The target is bacterial 2-C-methyl-D-erythritol 2,4-cyclodiphosphate synthase.

Target sequence: MRIGTGYDVHRLTEDRKLILGGVEIPYEKGLLGHSDADVLLHAIMDALLGAAALGDIGRHFPDTDEAYKGASSMKLLERVGELVARELYVISNIDATVIAQRPKLAPYIEEMRDNVAGALGIRKDQVNIKATTEEGLGFTGSGQGIAAQAAACLETIANYSYEPRLEQERESGGPGCASCSGCPRQSGQ

Starting minibinder: SEREIETITALILFVRRLYAPGKPEDAEKQRQALRLLKQVVARYQNGEDITELVAQFNAVAAQ

A model of the two together, with the target as the first chain:
Amino acid sequence: MRIGTGYDVHRLTEDRKLILGGVEIPYEKGLLGHSDADVLLHAIMDALLGAAALGDIGRHFPDTDEAYKGASSMKLLERVGELVARELYVISNIDATVIAQRPKLAPYIEEMRDNVAGALGIRKDQVNIKATTEEGLGFTGSGQGIAAQAAACLETIANYSYEPRLEQERESGGPGCASCSGCPRQSGQ
Amino acid sequence: SEREIETITALILFVRRLYAPGKPEDAEKQRQALRLLKQVVARYQNGEDITELVAQFNAVAAQ
């Protein structure tokens, strides 16, 4: 088992699109940066690279690398997934937090999870994304910027033994786990 | 070698897609593909030839 963490922050400014987790979110401001400034994906990429001991985004995607010039952060995330696999690791799970006072992010979380899981070729239940405020405090609470933090867990191929979560978590029994009546797919968590 | 790493990387990425959201594949196919991948990696790390195991993996993947 290997663990990495990532943290990134970008200033909110006028005349920019707000893109988080590959989702364009309607808002009057967007994040300032050279790329699409997707602070959530940047935090996730640094967590993955950190877990693999591969450094950070800046080492792998310098401005002089023509192969990724103008590429979206989602495209870079796909490449990070490949770099991790080249080290003979598999992704166990990802947990990330977006720290933003506004806009409300809850309506977009599921699409962010789908986008990250799709880019990395993993299941949605391996990706958790949360949003929180800072109670009006600091640069995120005053609406000056958005931050994100992430953690990633990698396994070696030899130790990888992932089983469907539903069986392991629902073996406690009880009629409430009969998904045919209450949950047509997952329980909606 | 670099070619072998590129091959193994492709197999890892393929196995991740078998576990990705979407159509549930045969659970036995998924287990067999992962089992073969583990054998490929073990042989590679021991400096052994992987060609036959990669071919077996591809046959499972192709169904």

None of these binders has been made or assayed; all structures and binding effects are predictions.

Y19F in the binder is predicted to be on par with the starting design, which stays as the current lead. Tyr19, on the binder's first helix, only grazes the target's Arg123 and Tyr162, while Phe19 settles against Tyr162. Removing the hydroxyl makes little difference, which suggests that it contributes little here.

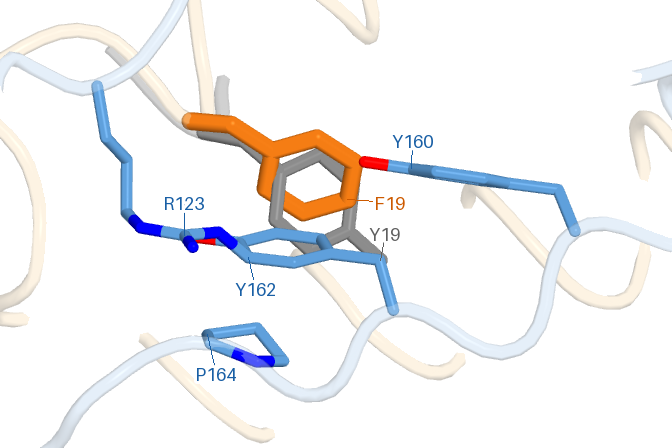
Y19F, with the old side chain in gray, the new one in orange, and target residues Arg123, Tyr160, Tyr162 and Pro164 in blue. The close-ups each come from a single predicted structure, whose polar contacts are dashed; the description keeps to bonds found in a majority of the models.

Predicted binding after R16Q is greatly improved, and this mutant becomes the current lead. Arg16, on helix 1, hydrogen-bonds to the backbone of target Leu120 and lies against Gly121. The shorter, neutral Gln16 instead meets target Val90 and Ile122 and hydrogen-bonds to the backbone of Ile91. Elsewhere, binder Arg17 gains a backbone-to-backbone hydrogen bond with target Gly121, and binder Gln45 reaches target Leu88. An uncharged amide may suit this mix of nonpolar side chains and exposed backbone better than a long, charged arginine.

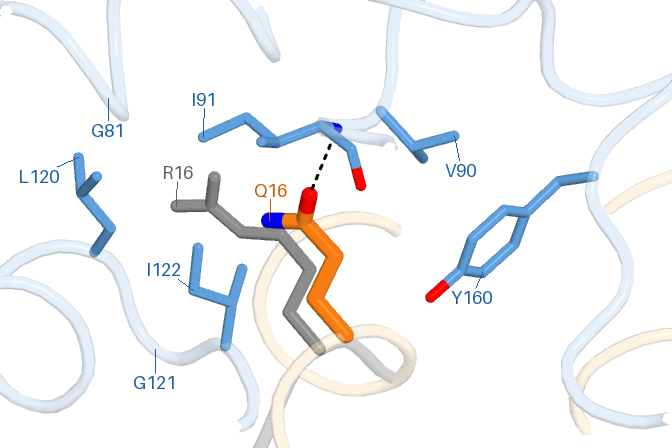
R16Q among target residues Val90, Ile91, Leu120, Gly121 and Ile122.

The E25G mutant is expected to bind about as well as the current lead and is not carried forward. Position 25, on binder helix 2, makes no lasting contact with the target as either glutamate or glycine, so the mutation has no direct interaction to remove.

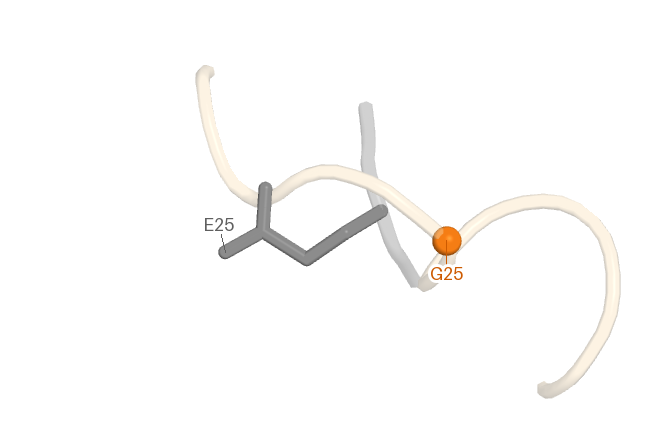
E25G, with the old binder overlaid on the new pose and no target residue near enough to show.

L34H is predicted to give a poorer binder than the current lead, so Leu34 stays. This helix 2 leucine rests on target Tyr160, whereas histidine touches both Tyr160 and Tyr162. Reaching another residue does not help, perhaps because the polar imidazole costs more to shield from water than leucine does.

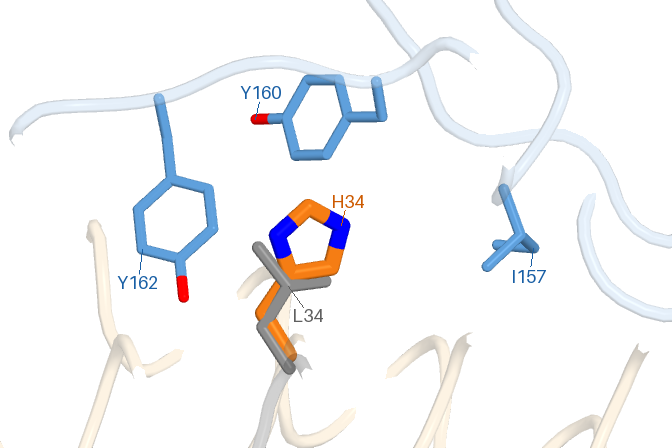
L34H beside target residues Ile157, Tyr160 and Tyr162.

Modelled binding after K38M is sharply reduced, and the mutation is dropped. Lys38, on binder helix 2, lies against target Ile157 and hydrogen-bonds to the backbone of Tyr160. Methionine has a similar reach but lacks the amino group, so loss of a polar anchor is a plausible cause. The mutant cannot be placed reliably on the target, leaving its contacts unknown.

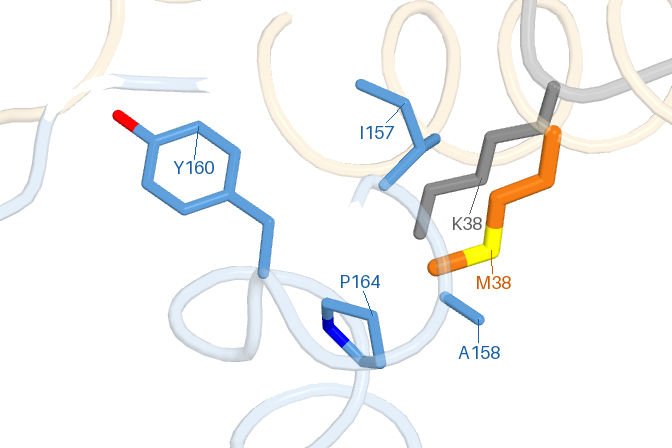
K38M with target residues Ile157, Ala158, Tyr160 and Pro164.

The T9N mutant is predicted to bind much worse and is set aside. Thr9, on binder helix 1, sits against Ala85 and Arg86 of a target helix, and with asparagine no dependable binding mode emerges. Asparagine lacks threonine's methyl group and is more polar, which may spoil a close fit between the helices.

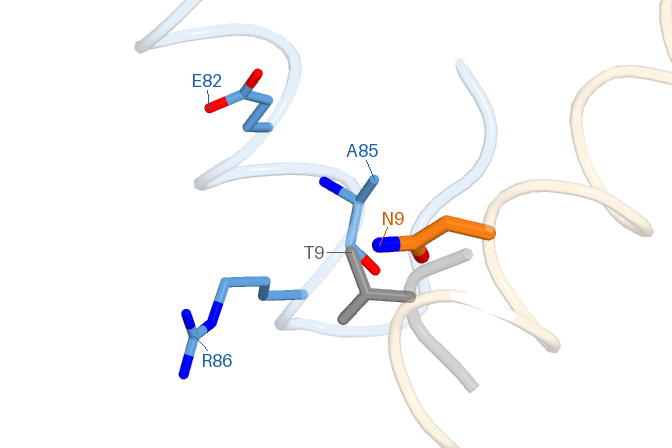
T9N next to target residues Glu82, Ala85 and Arg86.

With L37F, the binder is expected to be far poorer than the current lead, which keeps its leucine. Leu37, on helix 2, makes a hydrophobic contact with target Ile157. Phenylalanine is also hydrophobic, but its larger, rigid ring may not fit the same space. The mutant's position on the target is too uncertain to confirm this.

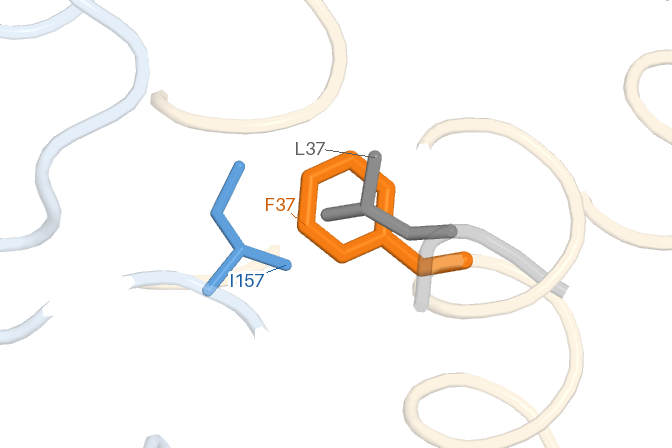
L37F and target residue Ile157.

Computed binding after I5W falls steeply, so Ile5 is retained. Both side chains lean on target Arg86 from binder helix 1. With tryptophan, however, binder Glu2 loses its salt bridge to that arginine, and binder Pro21 and Tyr44 part from target Arg123 and Leu88, respectively. A new contact between binder Gln30 and target Pro164 does not compensate. Such scattered changes suggest that the bulky indole shifts how the whole binder sits.

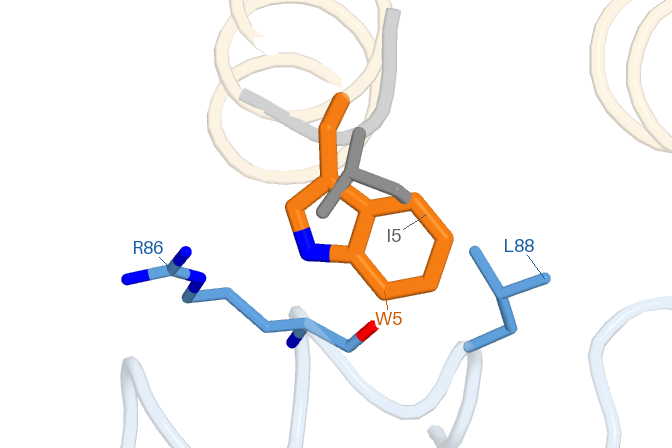
I5W near target residues Arg86 and Leu88.

The Y19I mutant is predicted to bind much better and becomes the current lead, now carrying R16Q and Y19I. Ile19 contacts target Tyr162, as Tyr19 does in the R16Q design, so the differences lie around it. Binder Val15 gains contact with target Tyr160, binder Ala20 meets target Ile122, and binder Arg17 hydrogen-bonds to the backbone of target Ala119. In exchange, binder Gln16 and Arg17 give up their hydrogen bonds to target Ile91 and Gly121, and binder Pro21 leaves target Arg123. Since phenylalanine made little difference in the starting design, a compact, branched side chain may let this end of helix 1 settle in a way that a ring does not.

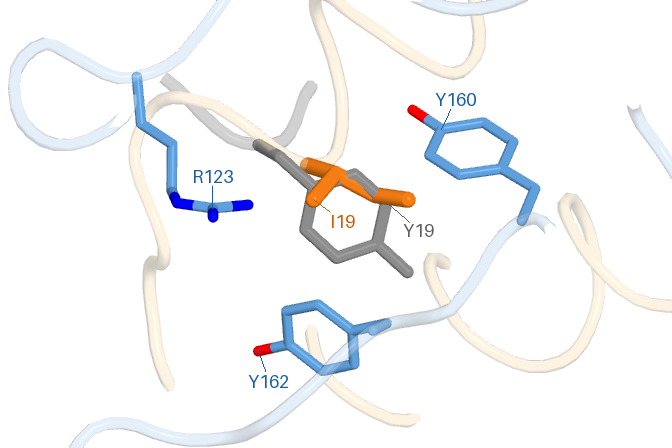
Y19I with target residues Arg123, Tyr160 and Tyr162.

E25G, made this time alongside R16Q and Y19I, is predicted to give a poorer binder than the current lead and is not kept. Again neither Glu25 nor Gly25 holds on to the target, so contacts do not explain the result. Glycine may loosen binder helix 2 in a way that matters only in the newer arrangement. A mutation that is neutral in one background can carry a cost in another.

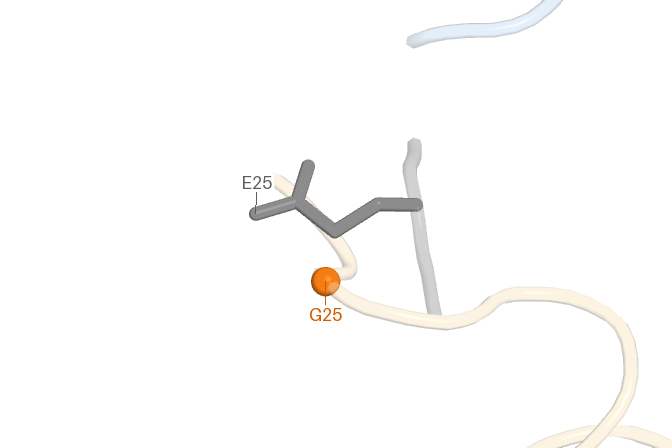
E25G, with no target residue close enough to draw.

Predicted binding after Q30R is essentially unchanged, and the current lead stands. Gln30, on binder helix 2, rests against target Tyr162 and hydrogen-bonds to it, while Arg30 only brushes it. Binder Ile19 meanwhile picks up target Tyr160, which may offset the loss, or the original hydrogen bond may simply be worth little.

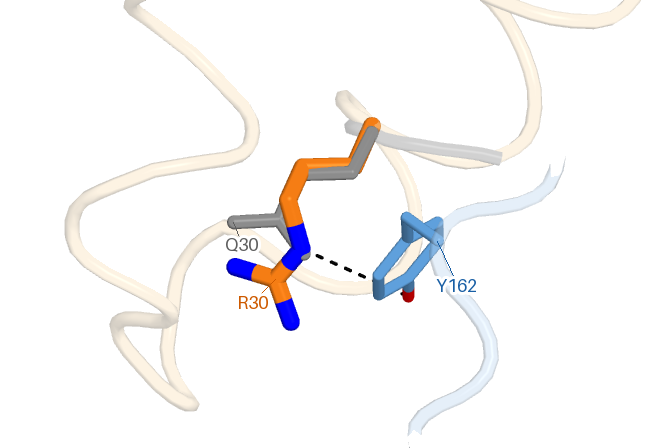
Q30R beside target residue Tyr162.

The Q16D mutant is expected to bind far worse and is discarded. In the current lead, Gln16 lies loosely among target Val90, Ile91, Leu120, Gly121, Ile122 and Tyr160. Asp16 makes firmer contact with Ile122 and hydrogen-bonds to Tyr160, but binder Val15, Arg17 and Ala20 lose the contacts that arrived with Y19I. A short, charged side chain probably suits this largely nonpolar patch poorly, and may draw helix 1 out of position.

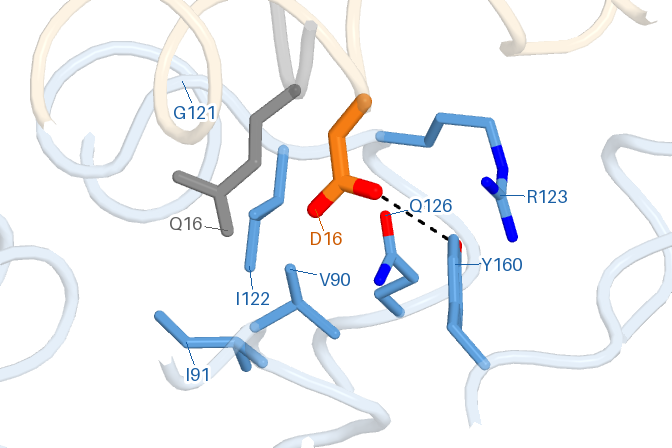
Q16D among target residues Val90, Ile91, Gly121, Ile122 and Tyr160.

L18I is computed to make a much poorer binder than the current lead, so Leu18 remains. Neither side chain has a persistent target contact, yet the neighbors on helix 1 respond. Binder Val15 leaves target Tyr160, and binder Arg17 loses its hydrogen bonds to the backbone of target Gly118 and Ala119, although binder Gln16 regains its bond to target Ile91. The effect appears indirect: branching nearer the backbone may alter the helix or its packing within the binder.

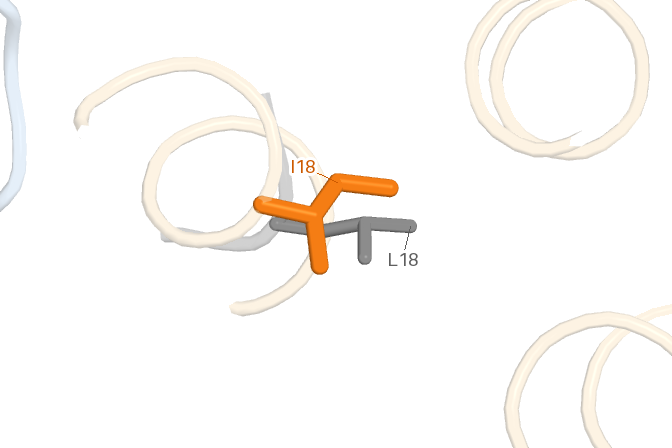
L18I, with no target residue within drawing range.

Modelled binding after Q45L is about the same, and the mutation is not adopted. Glutamine and leucine both lie against target Leu88 from binder helix 2. A more hydrophobic partner brings no clear gain, suggesting that this contact is tolerant of side-chain chemistry.

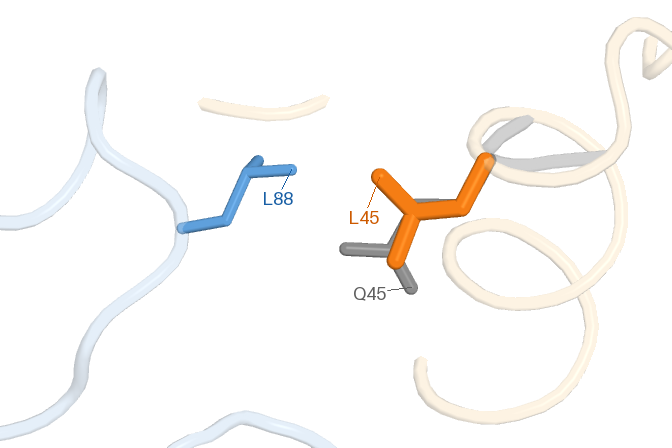
Q45L next to target residue Leu88.

The Q16N mutant is predicted to bind much worse, so Gln16 stays. Asparagine keeps the amide but is one methylene shorter, and of glutamine's light contacts it retains only those with target Val90 and Gly121. Both Asn16 and Asp16 fare badly, so charge alone cannot account for the pattern. Together with the arginine result, this points to a need for glutamine's particular reach.

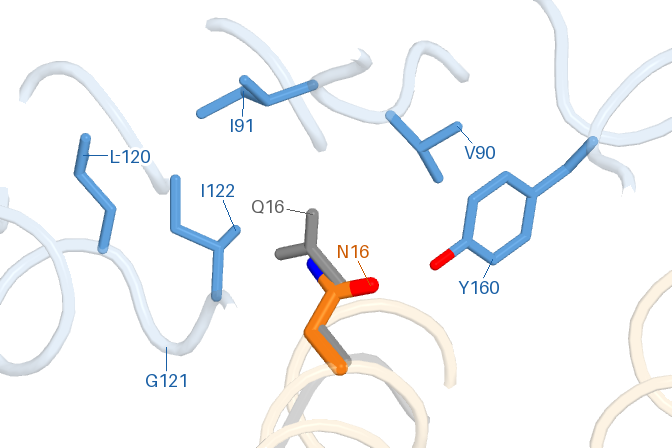
Q16N with target residues Val90, Ile91, Leu120, Gly121, Ile122 and Tyr160.

With L37R, the binder is expected to be poorer than the current lead, which is left unchanged. Arg37 still touches target Ile157, and binder Gln16 gains contacts with target Gly121 and Ile122 and a hydrogen bond to the Leu120 backbone. However, binder Val15 and Leu34 come away from target Tyr160, and binder Gln30 no longer rests on target Tyr162. As with phenylalanine, a side chain larger than leucine seems hard to accommodate, and placing a charge beside Ile157 may add a cost.

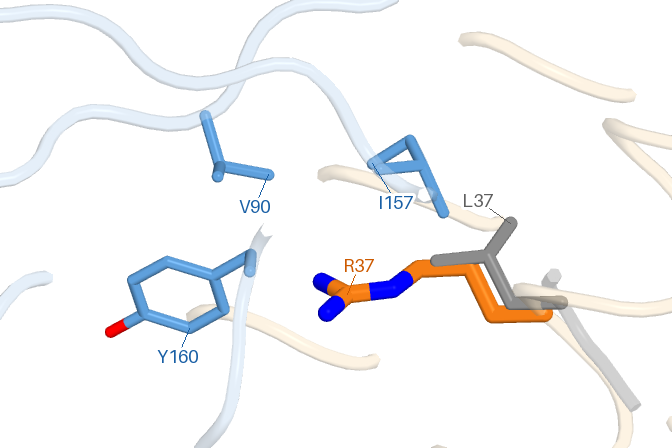
L37R near target residues Val90, Ile157 and Tyr160.

Predicted binding after A20W is greatly reduced, and Ala20 is kept. At the end of binder helix 1, this alanine fits against target Ile122 and Arg123, whereas tryptophan holds only Arg123. Binder Val15 and Lys38 lose their packing against target Tyr160, and binder Arg17 loses its hydrogen bond to target Ala119. Binder Gln16 bonds to the backbone of target Ile91 and binder Ile19 reaches target Arg123, without making up the difference. The large ring probably displaces this end of the helix.

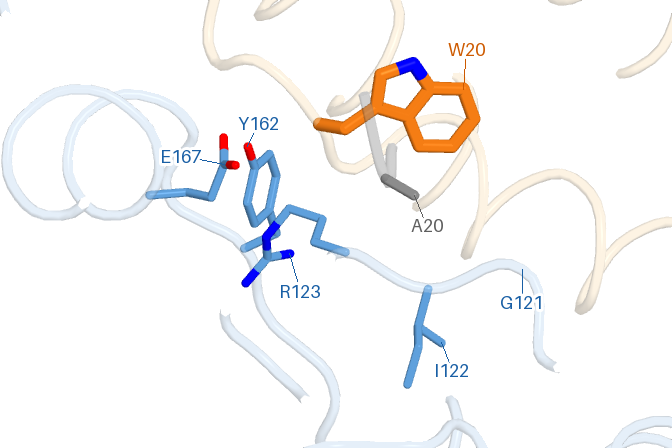
A20W beside target residues Gly121, Ile122, Arg123, Tyr162 and Glu167.

The best design overall carries R16Q and Y19I. It is predicted to bind far better than the starting design, and its interface is modelled with confidence.

Final sequence: SEREIETITALILFVQRLIAPGKPEDAEKQRQALRLLKQVVARYQNGEDITELVAQFNAVAAQ

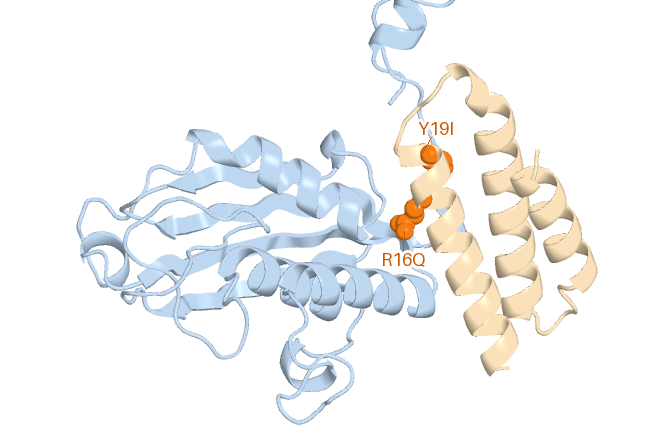
The whole final complex, with the target in pale blue, the binder in pale orange, and the R16Q and Y19I side chains as orange spheres.

The predictions favor a binder whose helices cover the target's Ala85, Leu88, Ile157, Tyr160 and Tyr162 with mostly modest, nonpolar side chains, while longer polar ones reach exposed backbone. On binder helix 1, Ile5, Thr9, Ile12 and Leu13 line the surface around target Ala85 and Arg86, and binder Glu2 pairs with that arginine. Further along, the preferred binder residues are glutamine at 16, a branched aliphatic isoleucine at 19 and a small alanine at 20. With these, binder Val15 rests on target Tyr160 and binder Arg17 bonds to the backbone of target Gly118 and Ala119, an arrangement disrupted in several of the poorest mutants.

On binder helix 2, the models favor leucines at 34 and 37, against target Tyr160 and Ile157, and a lysine at 38 that combines packing with hydrogen bonds to the backbone of target Ala158 and Tyr160. Binder Val41 and Tyr44 extend this face, though neither was varied, while position 30 tolerates arginine and position 45 tolerates leucine.

The changes to avoid in the binder, according to the predictions, are large rings at 5, 20 or 37, arginine at 16 or 37, shorter polar side chains at 16, asparagine at 9, histidine at 34 and methionine at 38. They also favor keeping Leu18 and Glu25, even though neither has a steady contact with the target.